# Redesigning a minibinder for an NlpC/P60 domain protein

The surface this binder covers is made mostly of loops, with a little strand and helix. It is rich in arginine, interspersed with glutamates, prolines and aromatic side chains, and it belongs to an NlpC/P60 domain-containing protein from Rhodobacterales.

Target sequence: MSWANAYVGLPAGADAAGLPCWHLVRRVYREVLGIELPHYAGGQVCELERAELDRLITDAAASDWVESPQPAAFDVLLFRRARYRCHVGVAVDTRRMLHMPETGACIVDITQPRWAPRFLGAWTYRRAT

The binder is a helical protein of 63 residues, starting from this sequence: MSDEEFLDLIERLKVASRASGDNEFLDELLSITRDYRRHPKDRAEILEEGRKTVFALLRERYQ

Predicted starting complex, target first:
């Protein structure tokens, strides 16, 4: 049984360019895992330039996240968008991700050519304390 | 193809993708133009990567 199916079809955020990709991740963690994730970059994770993203990852890896060698359920997955931008989603399993594109939440196969070359890494959230 | 011609192509492809229900393609097209609008310092890189993505998706759909 997949918790992710309950999120399929959720509309993207406000029609302004408020970015739902990190907000969807936070919602999943809160509703499914009972974990309140931080608002990294004021919730604008997908608007960060590569240098800012690298710094965020370094700081987060020092305390909150561990890089995973392959995606596992609930890992945060990072993908390249253009040279300097990223996109995030939540792993459903080793092959599938729930994410919030412009047209609404959906599950995609991250091994397909659209996604695999863009993959930047998977990150497992450490439990606080 | 010039950047202006490419941006015009994107707009036509958005219309076609909405009509056919091709949300995967539509998402890529929307993301390119959103990033283009929001990040003027990165426009050249956005369109360079956008061209690669759009033409790969076109080949996949119309080969």

All structures and outcomes here are computer predictions, with nothing measured in a lab. The starting design has no reliable placement on the target. Each variant adds binder substitutions to the best design so far, the incumbent, and is compared with it.

## L29A/E45D/E49D

What comes of shortening a leucine in helix 2 and two glutamates in helix 3? L29A/E45D/E49D is expected to help, and it becomes the incumbent.

The binder now has a defined position. Its D45 lies against the target's R83 and forms a salt bridge with it. Its D49 rests on the target's A82, hydrogen-bonds to that backbone and pairs with R118. A29 makes no consistent contact. Carboxylates suit these arginines, but glutamate is acidic too, so reach may matter. This variant alone cannot divide the credit.

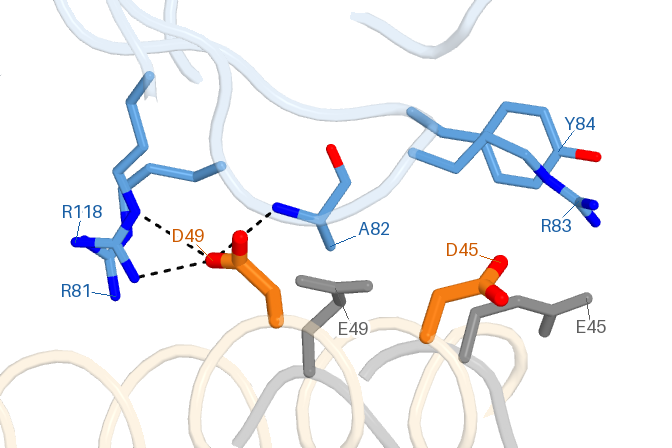
E45D and E49D beside the target's R81, A82, R83, Y84 and R118, with old side chains gray, new ones orange and target residues blue. Dashes in these pictures mark polar contacts in a single prediction; the discussion ignores those that don't recur across predictions.

## R37K/E60Q

How does R37K in helix 2 fare together with E60Q near the end of helix 3? The modelled interaction gets stronger, and both substitutions carry forward.

Position 37 stays out of regular contact. Q60 keeps the glutamate's contact with the target's P113 and adds a hydrogen bond to Q112, plausibly because an amide can donate as well as accept. Elsewhere, the binder's E24 gains a hydrogen bond to the target's W115, while its D42 comes near the like-charged target E49. Neither substitution is tested alone.

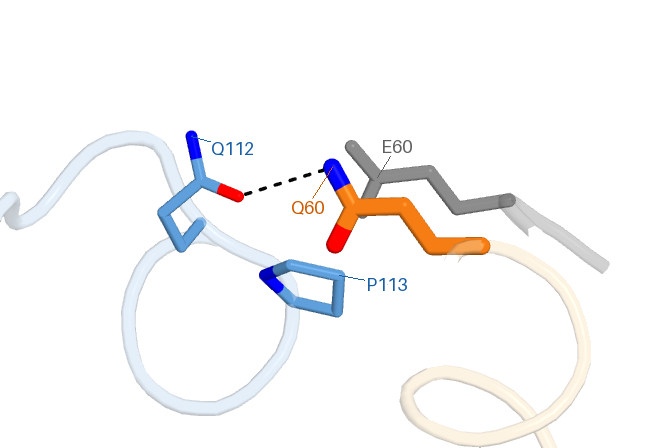
E60Q with the target's Q112 and P113.

## E24V/R38K

What do E24V and R38K do at opposite ends of helix 2? They are predicted to destabilize the complex severely, so the incumbent stays.

The binder loses its reliable placement. In the incumbent, E24 lies along the target's R114, pairs with its charge and hydrogen-bonds to W115, while R38 forms a salt bridge with the target's E47. Valine cannot supply those polar interactions, whereas lysine keeps its charge. That makes E24V the likelier cause, though this is an inference.

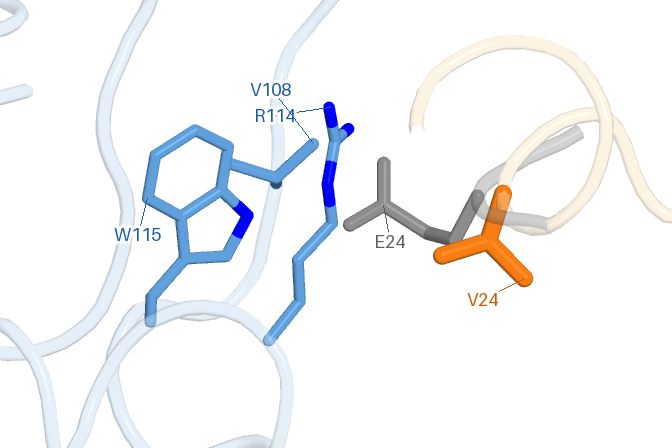
E24V with the target's V108, R114 and W115.

## E48Y

What happens with a tyrosine at position 48 in helix 3? E48Y is computed to be strongly unfavorable and is dropped.

Neither side chain contacts the target consistently, so local contacts do not explain this. The changes appear in helix 2: E24 loses its bonds to the target's R114 and W115, and D27 loses its hydrogen bond to the target's T103 backbone. A new salt bridge from the binder's R34 to the target's E47 evidently does not compensate.

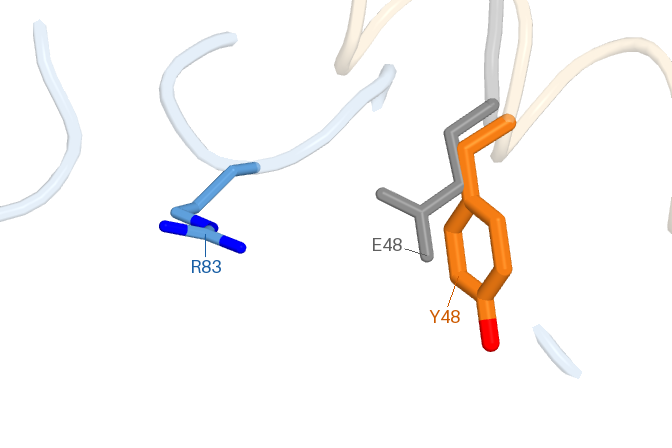
E48Y with the target's R83.

## S20A

What about removing the hydroxyl from S20 in helix 1? The S20A variant is predicted to bind much more tightly and takes over as the incumbent.

Position 20 has no lasting contact with the target as either serine or alanine. Alanine favors helices more than serine does and may steady the binder's own fold, but the contacts offer no explanation.

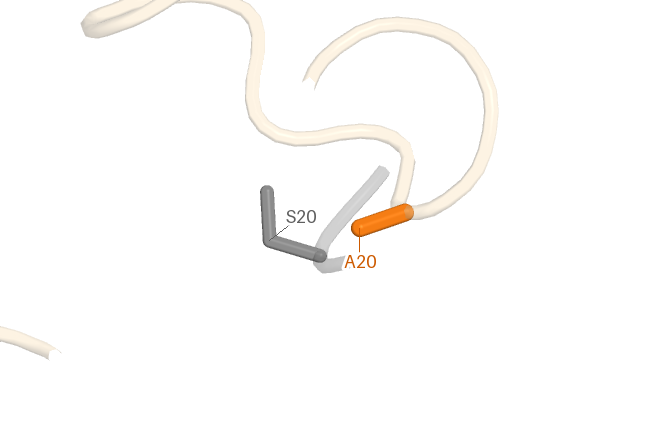
S20A, with the old binder laid onto the new pose and no target residue near enough to draw.

## R34L/R38E/T53I

How does the complex respond to R34L/R38E in helix 2 plus T53I in helix 3? This set is expected to hurt badly and is not kept.

No dependable binding position remains. In the incumbent, R34 pairs with the target's E102, and R38 now touches A17 and hydrogen-bonds to the A16 backbone. The binder's T53 sits against the target's R114 and R118, hydrogen-bonding to the latter. The substitutions remove a charge, reverse another and take away a hydroxyl, and any of these could contribute.

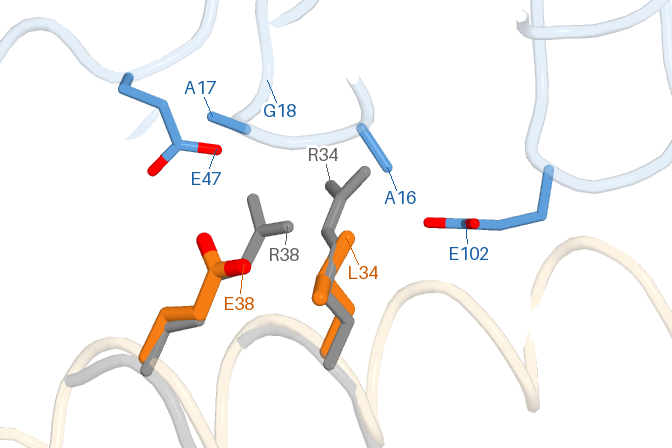
R38E and R34L, with the variant laid onto the earlier design's pose, near the target's A16, A17, G18, E47 and E102.

## E28A

What is the effect of alanine at position 28 in helix 2? With E28A the modelled interaction gets far weaker, and the incumbent stands.

The binder's E28 forms salt bridges with the target's R81, R114 and R118. Alanine still touches R114 but offers this arginine cluster no negative charge, the likely reason for the loss. The binder's T53 also slips away from R118.

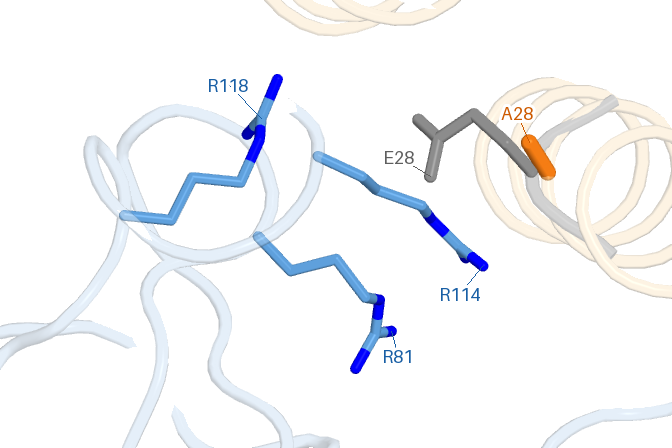
E28A with the target's R81, R114 and R118.

## D45E/Q60E

What if positions 45 and 60 return to their starting glutamates? D45E/Q60E is computed to be highly unfavorable, so D45 and Q60 remain.

E45 still touches the target's R83 but no longer forms the salt bridge. E60 still touches P113 but loses the target's Q112 as a hydrogen-bond partner. Both positions apparently need more than proximity, although their shares of the loss are unknown.

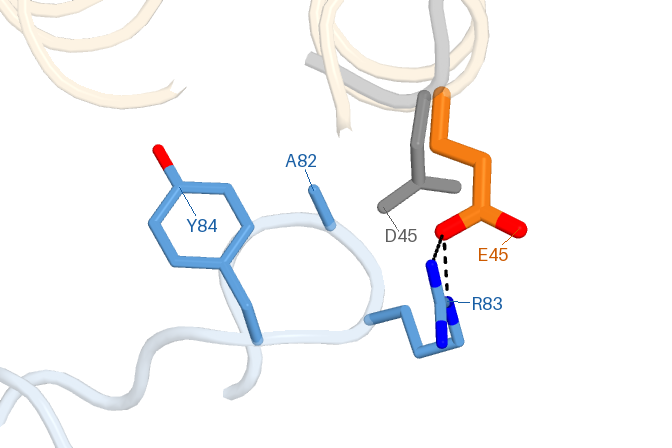
D45E with the target's A82, R83 and Y84.

## D49E

Does one extra methylene matter at binder position 49? D49E is expected to hurt, and aspartate is retained.

Glutamate keeps the hydrogen bond to the target's A82 backbone and the salt bridge with R118, and even pairs with R80. However, it no longer nestles against A82, and the binder's T53 loses its packing with R118. The shorter side chain probably allows a closer fit, worth more than the added salt bridge.

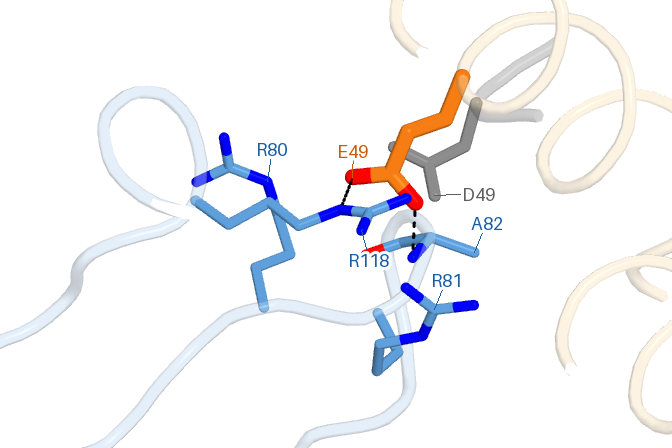
D49E with the target's R80, R81, A82 and R118.

## E28N

How does a neutral amide do at position 28? E28N is predicted to destabilize the complex greatly and is set aside.

The binder can no longer be placed with confidence. Asparagine is polar, but it is shorter than glutamate and cannot form salt bridges with the target's R81, R114 and R118. Together with E28A, this suggests that the cluster needs a charged partner.

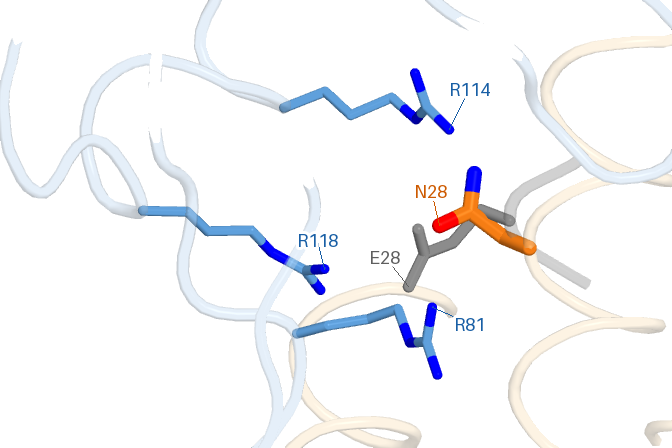
E28N with the target's R81, R114 and R118.

## N23S/E28W

What follows from N23S and E28W, both in helix 2? The variant is predicted to bind far more weakly, leaving the incumbent in place.

It finds no settled position. N23 only grazes the target's T103, whereas E28 engages the arginine cluster. Tryptophan can stack against arginine, but it is bulky and uncharged. Losing the carboxylate would fit the other results at 28, though N23S may contribute.

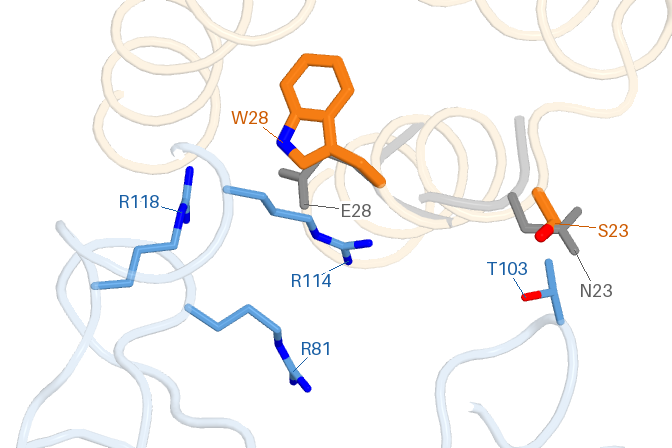
E28W and N23S with the target's R81, T103, R114 and R118.

## D27Q/K41V/Q60K

Where does D27Q/K41V/Q60K, spanning helix 2, the next loop and helix 3, lead? The modelled interaction gets much weaker, and none of these is kept.

The binder's placement becomes uncertain. In the incumbent, D27 fits against the target's P101 and T103, hydrogen-bonding to both the backbone and side chain of T103. Longer, neutral glutamine may not reproduce that fit. K41 merely brushes the target's E49, but Q60K also replaces the partner of the target's Q112, so the cause is unresolved.

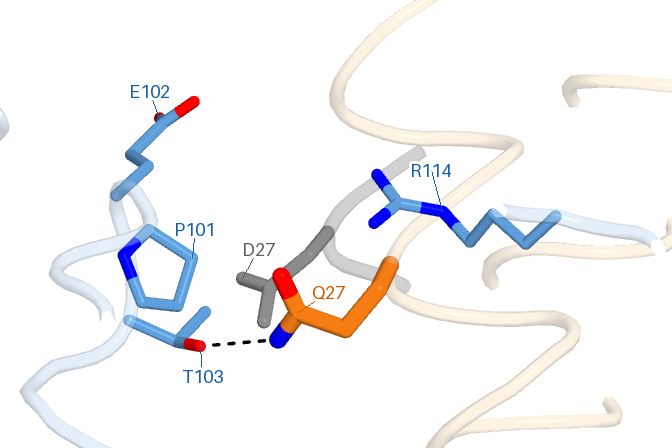
D27Q with the target's P101, E102, T103 and R114.

## D49M

What does methionine do at binder position 49? D49M is computed to be very unfavorable and is discarded.

Methionine lies against the target's R80, R81, A82 and R118, but gives up the A82 hydrogen bond and the R118 salt bridge. The binder's T53 again leaves R118, and D35 replaces D42 as the salt-bridge partner of the target's R85. Broader nonpolar contact seems a poor trade for a short carboxylate.

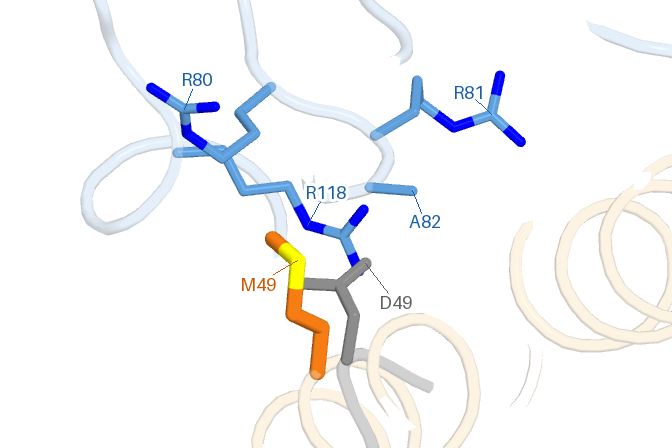
D49M with the target's R80, R81, A82 and R118.

## E24M/S31D/A56E

What results from E24M and S31D in helix 2 with A56E in helix 3? The combination is expected to hurt considerably, so the incumbent holds.

No clear binding position emerges. Methionine cannot replace E24's polar bonds to the target's R114 and W115. S31 only skims the target's R81, E102 and R114, and A56 skims P113, so larger, charged replacements may crowd those spots. The effects cannot be separated.

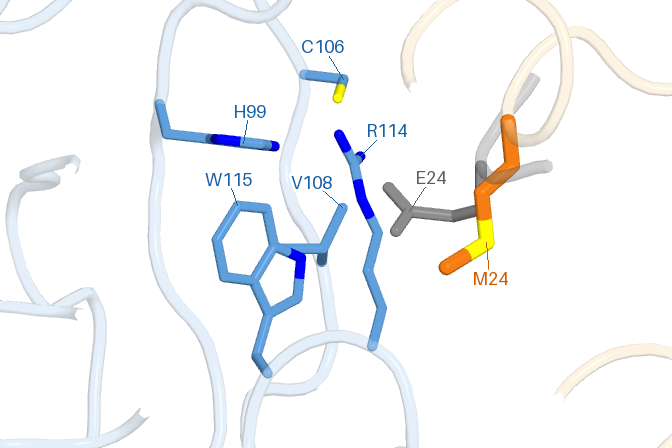
E24M, with the variant laid onto the earlier design's pose, near the target's H99, C106, V108, R114 and W115.

## L30E/R34L/D45Y

How do L30E and R34L in helix 2 combine with D45Y in helix 3? They are predicted to destabilize the complex substantially and are not adopted.

L30 rests against the target's E102, but E30 makes no regular contact, perhaps because like charges repel. L34 touches E102 without arginine's salt bridge. Y45 contacts the target's A82 and R83 and hydrogen-bonds to R80, but cannot pair with R83's charge.

Elsewhere, the binder's D27, D35 and R38 gain salt bridges with the target's R114, R85 and E102, respectively. Meanwhile L26 leaves the target's T103, D27 loses that residue's backbone, and H39 loses its hydrogen bond to the target's E47.

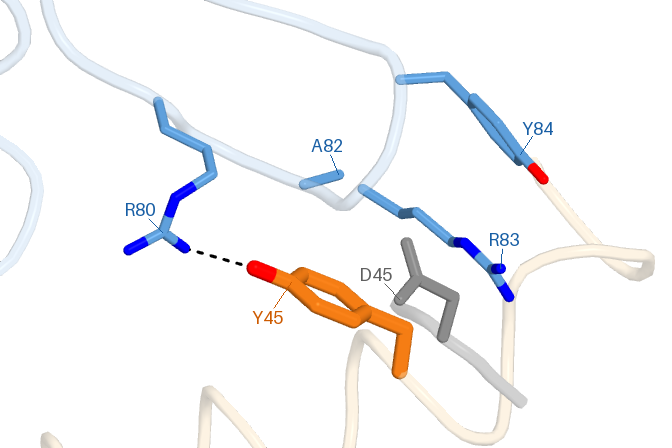
D45Y with the target's R80, A82, R83 and Y84.

## D27L/D45F

What happens when both of these aspartates become hydrophobic? D27L/D45F is predicted to bind much more weakly and goes no further.

The model cannot settle on a placement. Leucine's side chain cannot hydrogen-bond to the target's T103, and phenylalanine cannot form a salt bridge with R83. Either loss could matter.

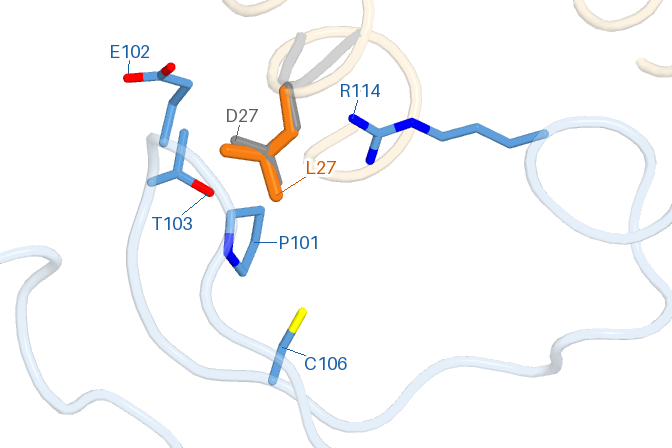
D27L, with the variant laid onto the earlier design's pose, near the target's P101, E102, T103, C106 and R114.

## L26M/K41S/D42R

What does L26M in helix 2 do alongside K41S/D42R in the following loop? The modelled interaction weakens sharply, and the incumbent is unchanged.

M26 still touches the target's T103, while S41 loses lysine's faint contact with the target's E49. R42 trades aspartate's salt bridge with the target's R85 for one with E49, and lies against E49 and Y84. The binder shifts, and its D27 leaves T103 for the target's R81, R114 and E102 backbone. An attractive local pairing may come at the cost of the wider fit.

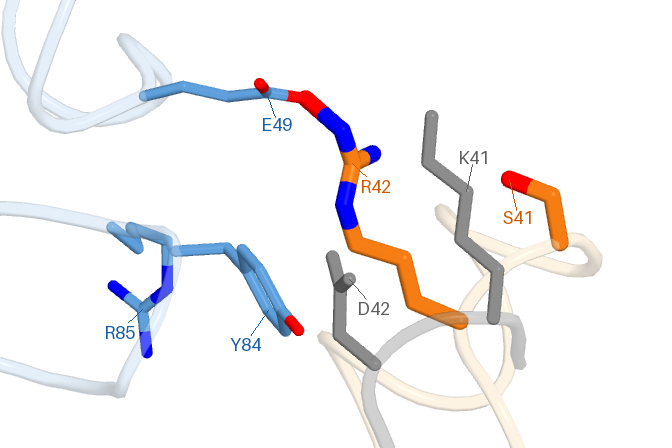
D42R and K41S with the target's E49, Y84 and R85.

## N23Q/E24L/L26I

How does N23Q/E24L/L26I, at the start of helix 2, turn out? It is computed to be markedly unfavorable and is not carried forward.

None of the new side chains holds a contact. Gone are E24's bonds to the target's R114 and W115, and the contacts of N23 and L26 with T103. The binder's D27 also loses its packing against P101 and T103 and its bond to the T103 backbone. This end of the helix seems to lift away, despite new contacts from the binder's S31, D45 and L57 to the target's R114, Y84 and P113, respectively.

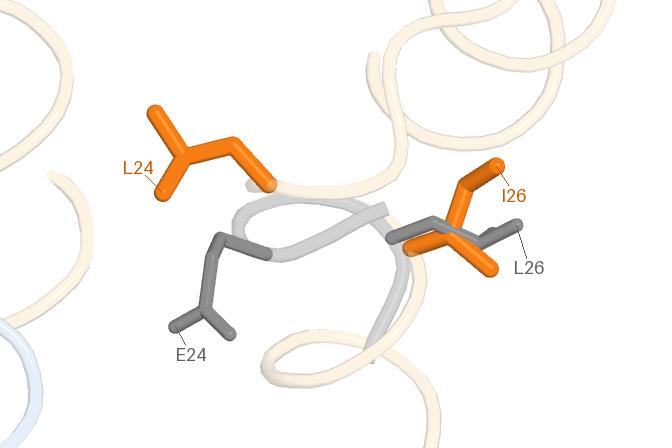
E24L and L26I, with the old binder laid onto the new pose and no target residue near enough to draw.

## What this target wants from a binder

The best design carries S20A/L29A/R37K/E45D/E49D/E60Q. It has a confidently modelled interface and is predicted to bind much more tightly than the start.

Final sequence: MSDEEFLDLIERLKVASRAAGDNEFLDEALSITRDYKRHPKDRADILEDGRKTVFALLRQRYQ

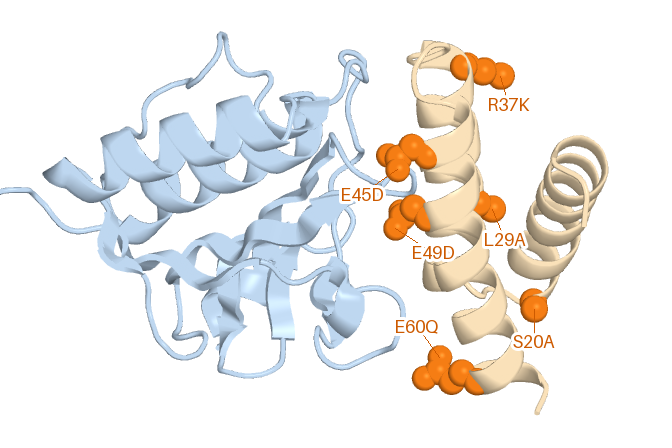
The final complex, with the target pale blue, the binder pale orange and side chains that differ from the start as orange spheres.

The predictions favor well-placed carboxylates on helices 2 and 3, facing the target's arginines. The clearest cases are glutamate at binder position 28, for the target's R81, R114 and R118, and aspartate at 49, for A82 and R118. Single substitutions also favor alanine over serine at 20 and glutamate over tyrosine at 48, although neither position contacts the target.

Other preferences rest on combined substitutions or modelled contacts. The binder's acidic E24, D35, D42 and D45 meet the target's R114, R81, R85 and R83, respectively. Its nonpolar L26 and L30 and basic R34 line the target loop around E102 and T103. Hydrogen bonds run from the binder's D27, R38, T53 and Q60 to the target's T103, A16 backbone, R118 and Q112, respectively, and from its H39 to the target's E47 and R85.

The predictions argue against replacing the interface acids with hydrophobic or neutral side chains, treating aspartate and glutamate as interchangeable, or accepting a new salt bridge that comes with a looser fit elsewhere.